User: The target is a bacterial thioredoxin-dependent peroxiredoxin.

Target sequence: MLNVGDVAPDFELLNDEGNPVKLSDYRGQQVVLFFYPKADTPGCTKQACGFRDNYPIIEAAGATIFGLSPDKPKDLAKWRTKMGFPYHLLADPDHVVADAYDVWGEKSFMGKQYMGIIRSHFVVGPDGRIADIQYNVKPEDSVSRALDFINRD

Starting minibinder: MKTRKELIRIAKTRKFAFFEDYLEDIKDRIKEEAKKGNFEAVEKLLKKYKKLAKKAMMYIVLFDELEKQ

This is the structural model for those sequences.
Amino acid sequence: MLNVGDVAPDFELLNDEGNPVKLSDYRGQQVVLFFYPKADTPGCTKQACGFRDNYPIIEAAGATIFGLSPDKPKDLAKWRTKMGFPYHLLADPDHVVADAYDVWGEKSFMGKQYMGIIRSHFVVGPDGRIADIQYNVKPEDSVSRALDFINRD
Amino acid sequence: MKTRKELIRIAKTRKFAFFEDYLEDIKDRIKEEAKKGNFEAVEKLLKKYKKLAKKAMMYIVLFDELEKQ
């Protein structure tokens, strides 16, 4: 389990356009990473649209934001275009980054266990260390808490 | 190369994530409409929930059978 102050696990993932994104390239700015279970579902859309609707505030704070899920780049591209997200989505189809962040875990659905993404967000500080963690968070709460954090003086 | 067991797990994850997120959304909408006293809307949402939950149960049975093999 990661803690505030830990070095954020580095990664390189393809974004929705098929281009590589490496976390360590973003030193010097805050990076919001939000993890969601499945593109183009209502709760995930609430979370992603909440960040979209507040994107000017994120930019004014000098922060970058990425959403991560096991969906493939083409599915992420369709969703991004459909919903008008001004930020990129990252594909983690083998849940490698989710594992490194401890957000791939056992979930229960209608009494059945399955492995999946536990909705969460992380704020990585300009030094590459985890500054904030919201594990198992509701979509609306993720947006409000991340925004409160990155705008804190 | 992914094994049969891994492919079943991947498929299960994708389907259950889909149904879980949709059913949670309908539950949230029922809660909101009930607070407003919109009981006609609550009734429609309950019918929608039941229909989707029935589909989800079909997949639960399917994956239970696939995992036995």

Expert: All structures and binding changes discussed here are computed predictions, not measurements.

User: Following D21S+D64E, how does the binder compare with the starting design?

Expert: It is predicted to bind worse. In the binder's first helix, Ser21 keeps the aspartate's hydrogen bonds to target Thr41 and the Gly43 backbone but loses its salt bridge to Arg119. In the second helix, Glu64 preserves the salt bridge to target Lys112, so the missing charge at 21 is the likelier cause. The start remains the working design.

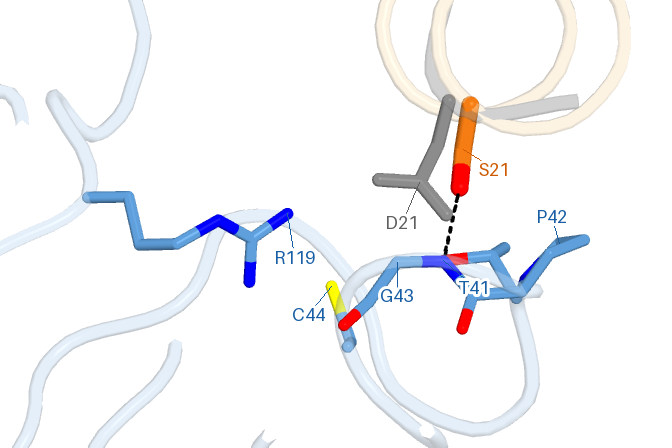
D21S near target Thr41, Gly43 and Arg119, with the old side chain gray, the new one orange and target residues blue. Throughout, dashed lines are the polar contacts of just the one model drawn; only those that persist from model to model count as bonds in the text.

User: Is F16Q+Y22Q expected to keep, gain or lose binding?

Expert: It is likely to lose a great deal, and no reliable binding mode emerges. Binder Phe16 lay against target Phe109 and Tyr114, and binder Tyr22 against Thr41 and Pro42. Polar glutamines probably replace that ring packing poorly, though either mutation could be responsible.

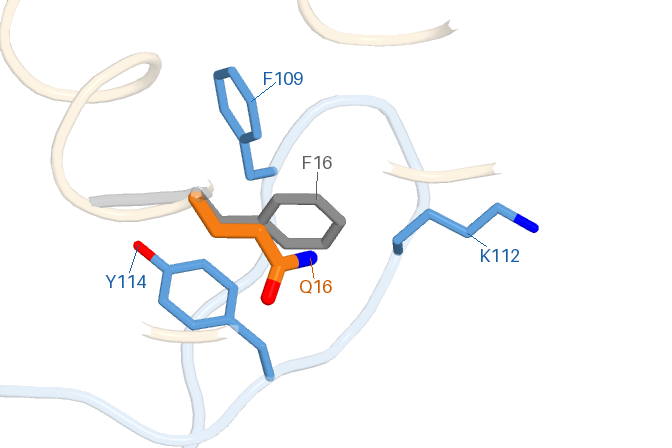
F16Q beside target Phe109, Lys112 and Tyr114.

User: Does the E20I+Y22M mutant bind more tightly than the working design?

Expert: No, predicted binding is far weaker, with no dependable placement on the target. Binder Glu20, in the first helix, touched target Phe109 and hydrogen-bonded to Tyr114. Isoleucine cannot make that bond, which may matter, but Tyr22 is replaced too.

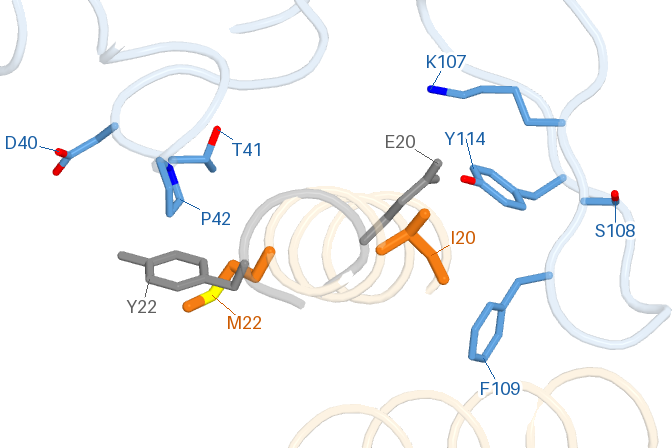
E20I+Y22M with target Thr41, Pro42, Phe109 and Tyr114.

User: How does binding compare after R14S+E20H?

Expert: It is predicted to be better. Binder Arg14 sat near target Lys72, another positive charge, whereas Ser14 hydrogen-bonds to target Lys38. Binder His20 retains the bond to Tyr114 and rests against Lys107 as well as Phe109. Relieved repulsion and the ring's fit may both help, although binder Lys12, Phe18 and Met57 lose some packing. This becomes the working design.

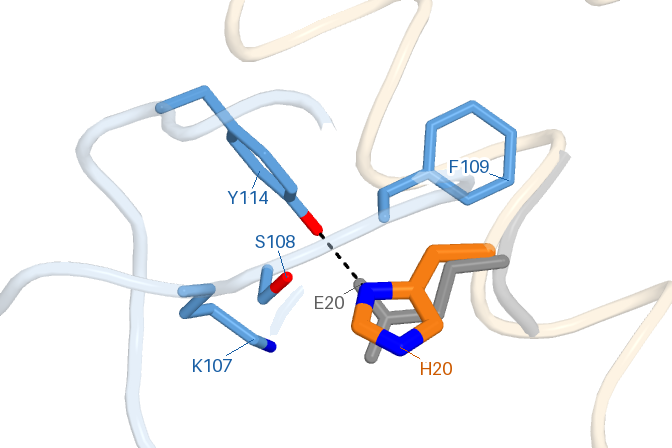
E20H among target Lys107, Phe109 and Tyr114.

User: Should S14K+D21F keep, gain or lose binding?

Expert: A large loss is likely, and the complex cannot be modelled with confidence. Binder Lys14 puts positive charge back beside target Lys38, while Phe21 cannot supply the aspartate's hydrogen bonds or its salt bridge to target Arg119. Either could be costly.

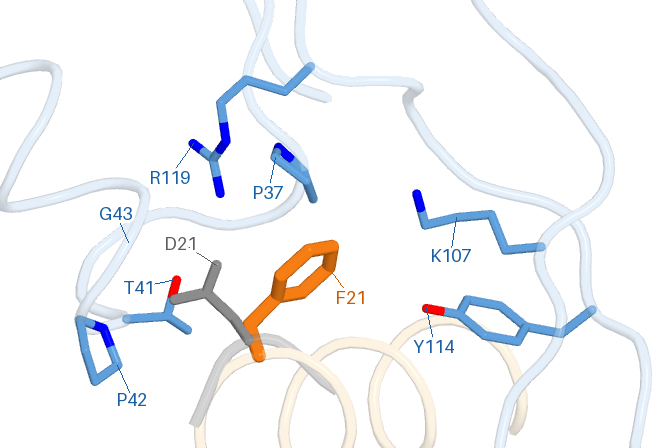
D21F near target Thr41, Gly43 and Arg119.

User: Does H20F+I60Y tighten binding?

Expert: No, binding is predicted to weaken. Binder Phe20 touches target Lys107 but loses the Tyr114 hydrogen bond and the Phe109 contact. In the second helix, Tyr60 keeps isoleucine's contact with target Lys112 but leaves Met110. Binder Phe19 and Asp64 also lose their partners, and new packing by Ala17 and Met57 apparently does not compensate.

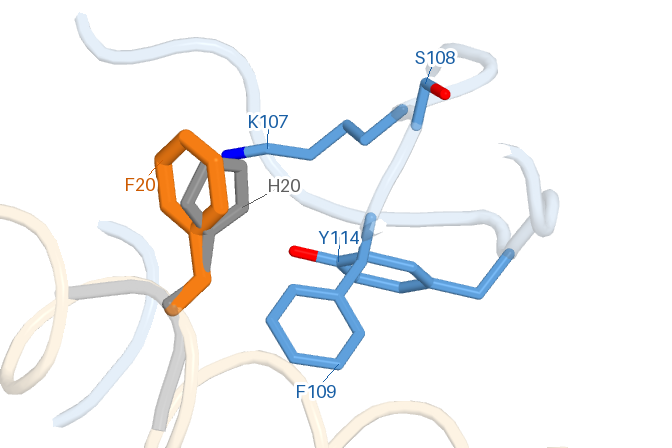
H20F beside target Lys107, Phe109 and Tyr114.

User: Following F18H+L23V+A56L, how does the binder compare with the working design?

Expert: It is predicted to bind much worse, with its position left uncertain. Binder Phe18 only grazed target Lys38 and Thr41, but Leu23 and Ala56 met target Phe109 from different helices. Shrinking one and enlarging the other may spoil the pocket around that ring.

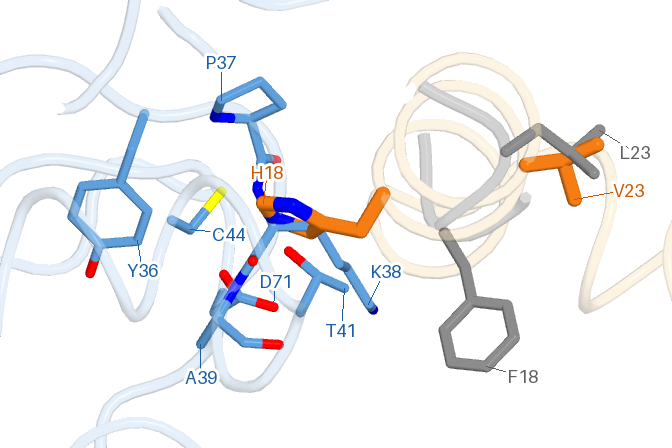
F18H+L23V, with the mutant overlaid on the earlier design's pose, near target Lys38 and Thr41.

User: Is D25Y+I60V likely to keep, gain or lose binding?

Expert: It is likely to gain. Binder Tyr25 gives up the aspartate's salt bridge to target Lys46 but stays against Pro42, and aromatic rings often suit proline. The smaller Val60 still reaches target Met110 and Lys112. Binder Ala56 and Met57 now meet Met110 and Asp21 settles against Gly43, while Tyr22 leaves Thr41. Closer packing may explain the gain, and both mutations join the working design.

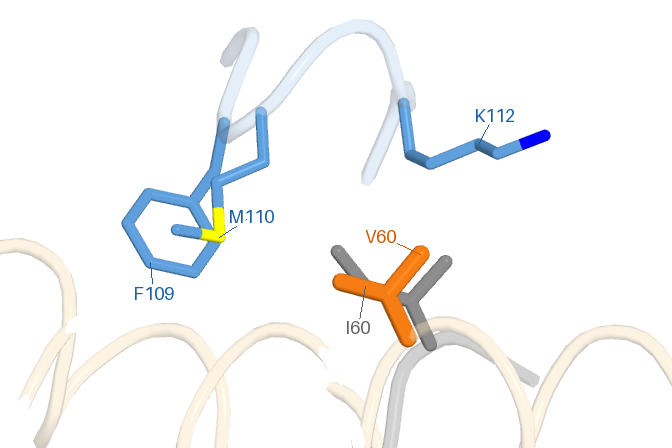
I60V with target Phe109, Met110 and Lys112.

User: Does the M57I+D64E mutant bind more tightly?

Expert: No, predicted binding is essentially unchanged. Binder Ile57 covers target Met110 as methionine did, and Glu64 keeps the Lys112 salt bridge while adding some packing. Both preserve the local chemistry, and neither is carried forward.

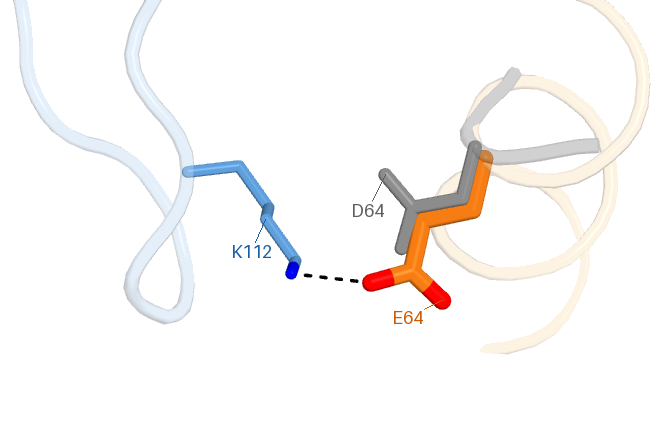
D64E beside target Lys112.

User: How does the binder fare with I10E+A11G+F18Y?

Expert: It is predicted to bind better, and this becomes the working design. In the first helix, Tyr18 rests on target Thr41 as phenylalanine did, and Gly11, like alanine, makes no lasting contact. Glu10, replacing an isoleucine with no steady partner, brings negative charge near target Asp94. Binder Lys2 loses its salt bridge to Asp94, while Lys12 regains packing on target Tyr114. These contacts do not clearly explain the gain.

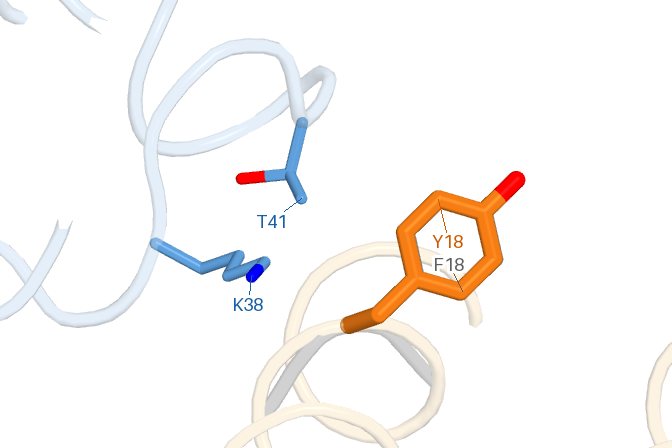
F18Y near target Lys38 and Thr41.

User: Would D21E+Y22T keep, gain or lose binding?

Expert: It is likely to keep it. Binder Glu21 loses the hydrogen bonds to target Thr41 and the Gly43 and Cys44 backbone, but packs against Pro37 and Thr41 and forms salt bridges with Lys107 and Arg119. Binder Thr22 still touches Pro42, and Lys2 pairs with target Asp94 again. Keeping an acid at 21 may be what counts, and a ring at 22 appears dispensable here. The working design stays.

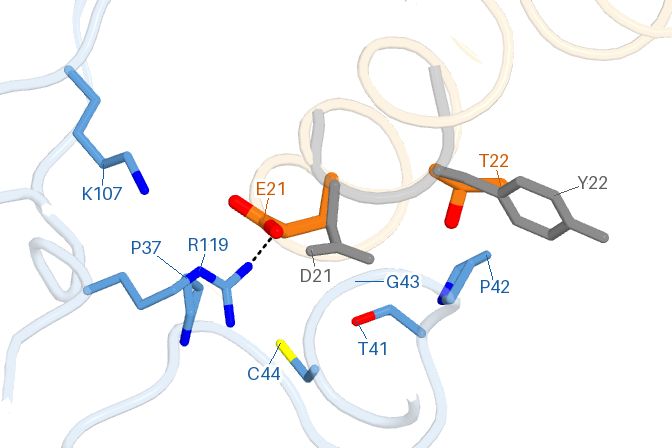
D21E+Y22T with target Thr41, Pro42, Lys107 and Arg119.

User: Does S14E+D21F+D64Q bind more tightly than the working design?

Expert: No, predicted binding is much weaker, and no trustworthy complex forms. The mutations replace the binder's partners for target Lys38, Arg119 and Lys112. Phe21 is the natural suspect, since it removes the acid and also appeared in the much weaker S14K+D21F, but position 14 changes both times.

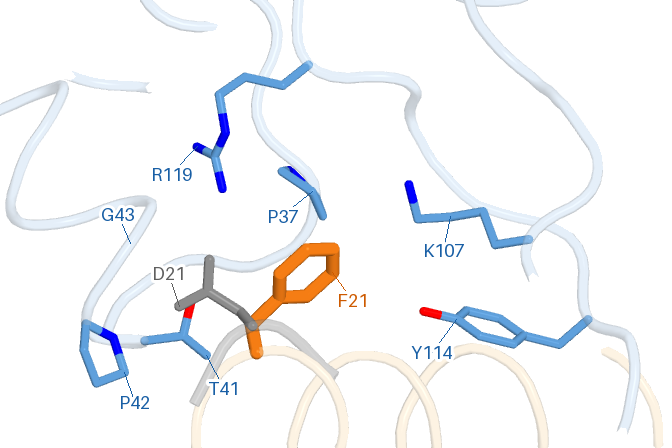
D21F among target Pro37, Thr41 and Arg119.

User: Following F16W+F19M+Y25W, how does binding compare?

Expert: It is predicted to be far worse. Binder Trp16 still meets target Phe109 and Tyr114 and adds Lys112, while Met19 stays on Phe109 and Trp25 on Pro42. However, binder Lys12 and Thr13 lose their hydrogen bonds to the backbone of target Gln113 and Met115, and Lys12 leaves Tyr114. The bulkier Trp16 may push the helix away from that strand.

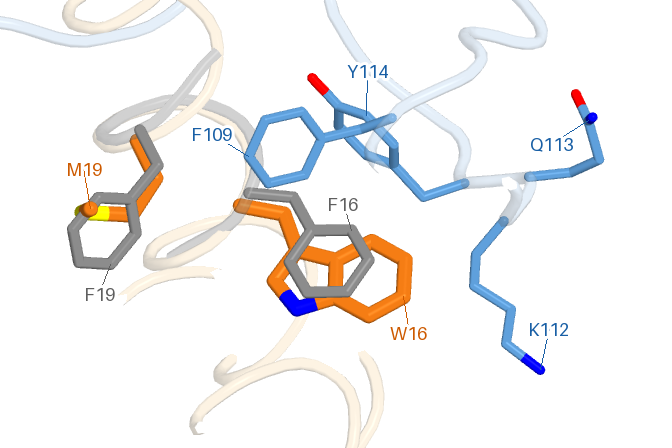
F16W+F19M beside target Phe109, Lys112, Gln113 and Tyr114.

User: Is S14W+F16V+Y18D expected to keep, gain or lose binding?

Expert: It is likely to lose heavily, with no convincing docked arrangement. The binder gives up the serine bonded to target Lys38, the ring against Phe109 and Tyr114, and the ring on Thr41. Valine may be too small to span the aromatic patch, but the effects cannot be separated.

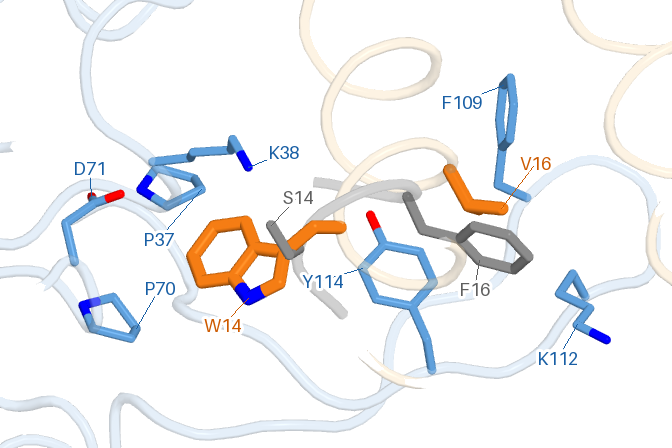
F16V+S14W with target Lys38, Phe109 and Tyr114.

User: Does F19M+A53H give tighter binding?

Expert: No, it is predicted to be weaker. Binder Met19 still contacts target Phe109, and His53, in the second helix, presses on Met110, which alanine only brushed. The contacts show no obvious defect. Methionine may fit Phe109 less well than a ring does, or histidine may crowd the Met110 loop.

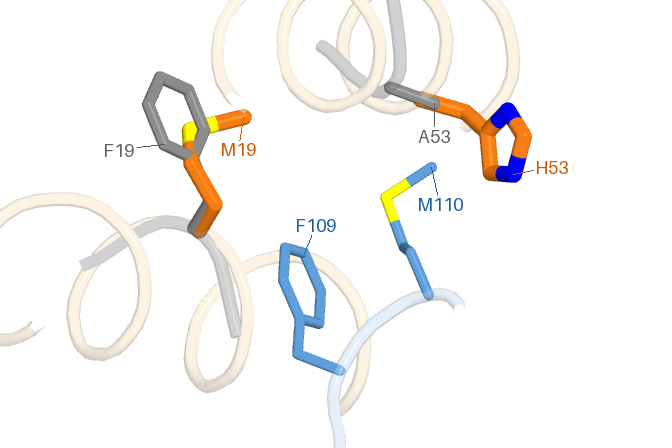
F19M+A53H near target Phe109 and Met110.

User: How does I26L+D64S compare with the working design?

Expert: It is predicted to bind comparably. Binder position 26 has no lasting target contact with either side chain. Ser64 loses the salt bridge and scarcely reaches target Lys112, suggesting that this charge pair contributes little. The working design is unchanged.

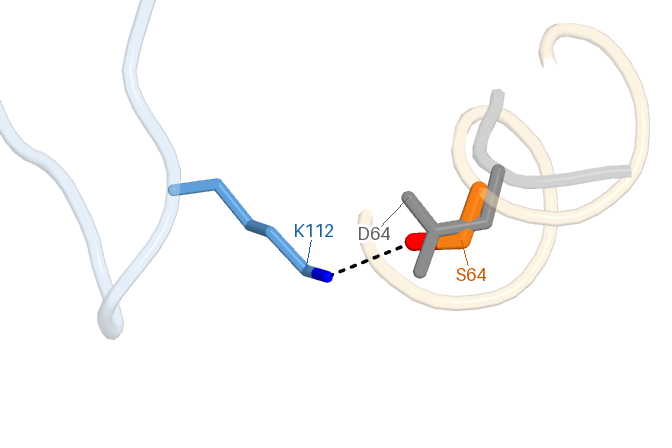
D64S beside target Lys112.

User: Should V61E+D64S keep, gain or lose binding?

Expert: It is likely to keep it. Binder position 61, in the second helix, has no steady partner as valine or glutamate, and Val60 picks up target Phe109. The Lys112 salt bridge again disappears without evident cost. Neither mutation is kept.

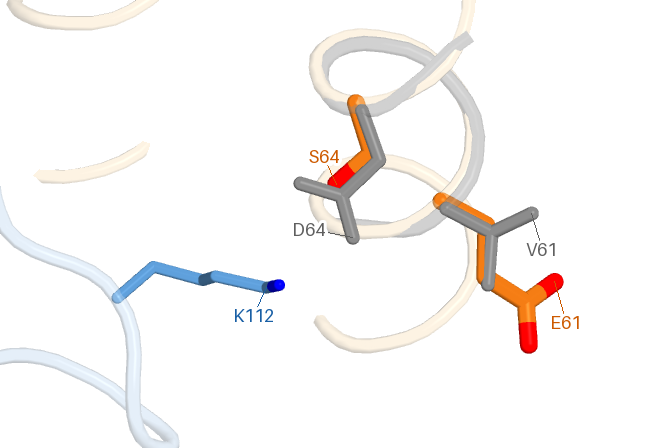
D64S+V61E near target Lys112.

User: Does the F19N+D21S+D64E mutant bind more tightly?

Expert: No, predicted binding is far weaker, and its placement is unreliable. Binder Asn19 puts a small polar group where a ring met target Phe109, and Ser21 removes the charge facing Arg119. D21S+D64E was less damaging in the starting design, so Asn19 probably adds to the loss, though the backgrounds differ.

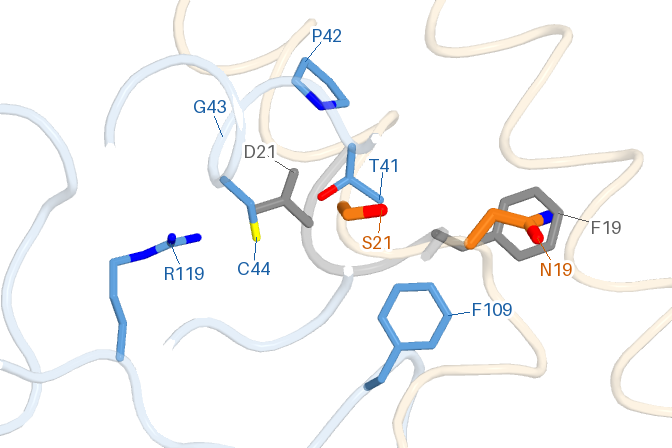
D21S+F19N, with the mutant overlaid on the earlier design's pose, near target Thr41, Phe109 and Arg119.

User: Following H20M+A53V, how does the binder compare?

Expert: It is predicted to bind far worse. Binder Met20 lies against target Phe109 and Tyr114 but loses histidine's hydrogen bond to the tyrosine, while Val53 only skims Phe109. Isoleucine and phenylalanine at 20 also appeared in weaker mutants, which points to that bond, although the larger residue at 53 could contribute.

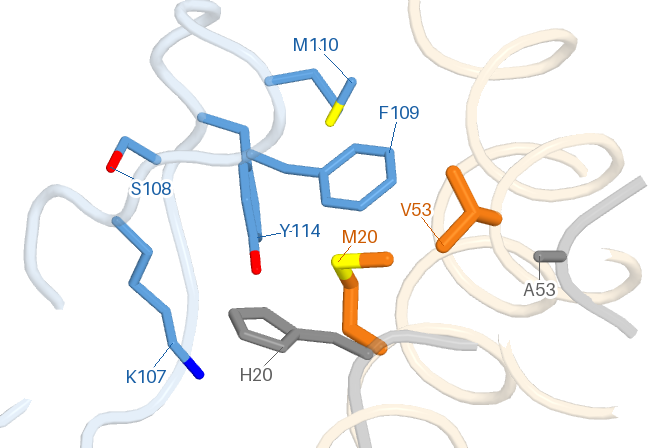
H20M+A53V with target Phe109, Met110 and Tyr114.

User: Which design is best overall?

Expert: It is the one combining R14S+E20H, D25Y+I60V and I10E+A11G+F18Y. It is predicted to bind far better than the start, with a confidently modelled interface.

Final sequence: MKTRKELIREGKTSKFAYFHDYLEYIKDRIKEEAKKGNFEAVEKLLKKYKKLAKKAMMYVVLFDELEKQ

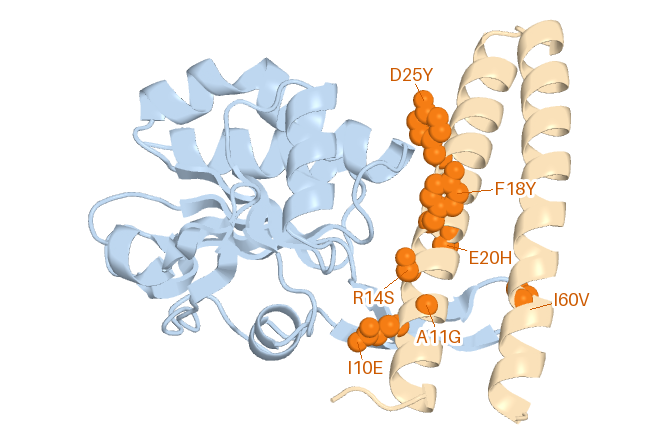
The final complex, with the target pale blue, the binder pale orange and side chains that differ from the start as orange spheres.

User: What does this target want from a binder?

Expert: The predictions favor a close hydrophobic fit around target Phe109, Met110 and Tyr114. The binder supplies it with phenylalanines at 16 and 19, Leu23, and Ala56, Met57 and Val60, with isoleucine tolerated at 57. Binder Lys12 and Thr13 secure the adjoining target strand through hydrogen bonds to its backbone.

They also favor specific polar partners: an acid at binder position 21 for target Arg119, a hydrogen-bonding side chain such as histidine at 20 for Tyr114, and serine at 14 for Lys38. Binder tyrosines at 18, 22 and 25 cover target Thr41 and Pro42, though threonine can serve at 22 alongside Glu21. The salt bridge from binder position 64 appears optional.

Since mutations always came in groups, the cautions are inferences. The predictions disfavor removing the acid at 21, placing a nonpolar side chain at 20, replacing the phenylalanines at 16 or 19, putting positive charge at 14, and adding bulk at 53, 56 or 60.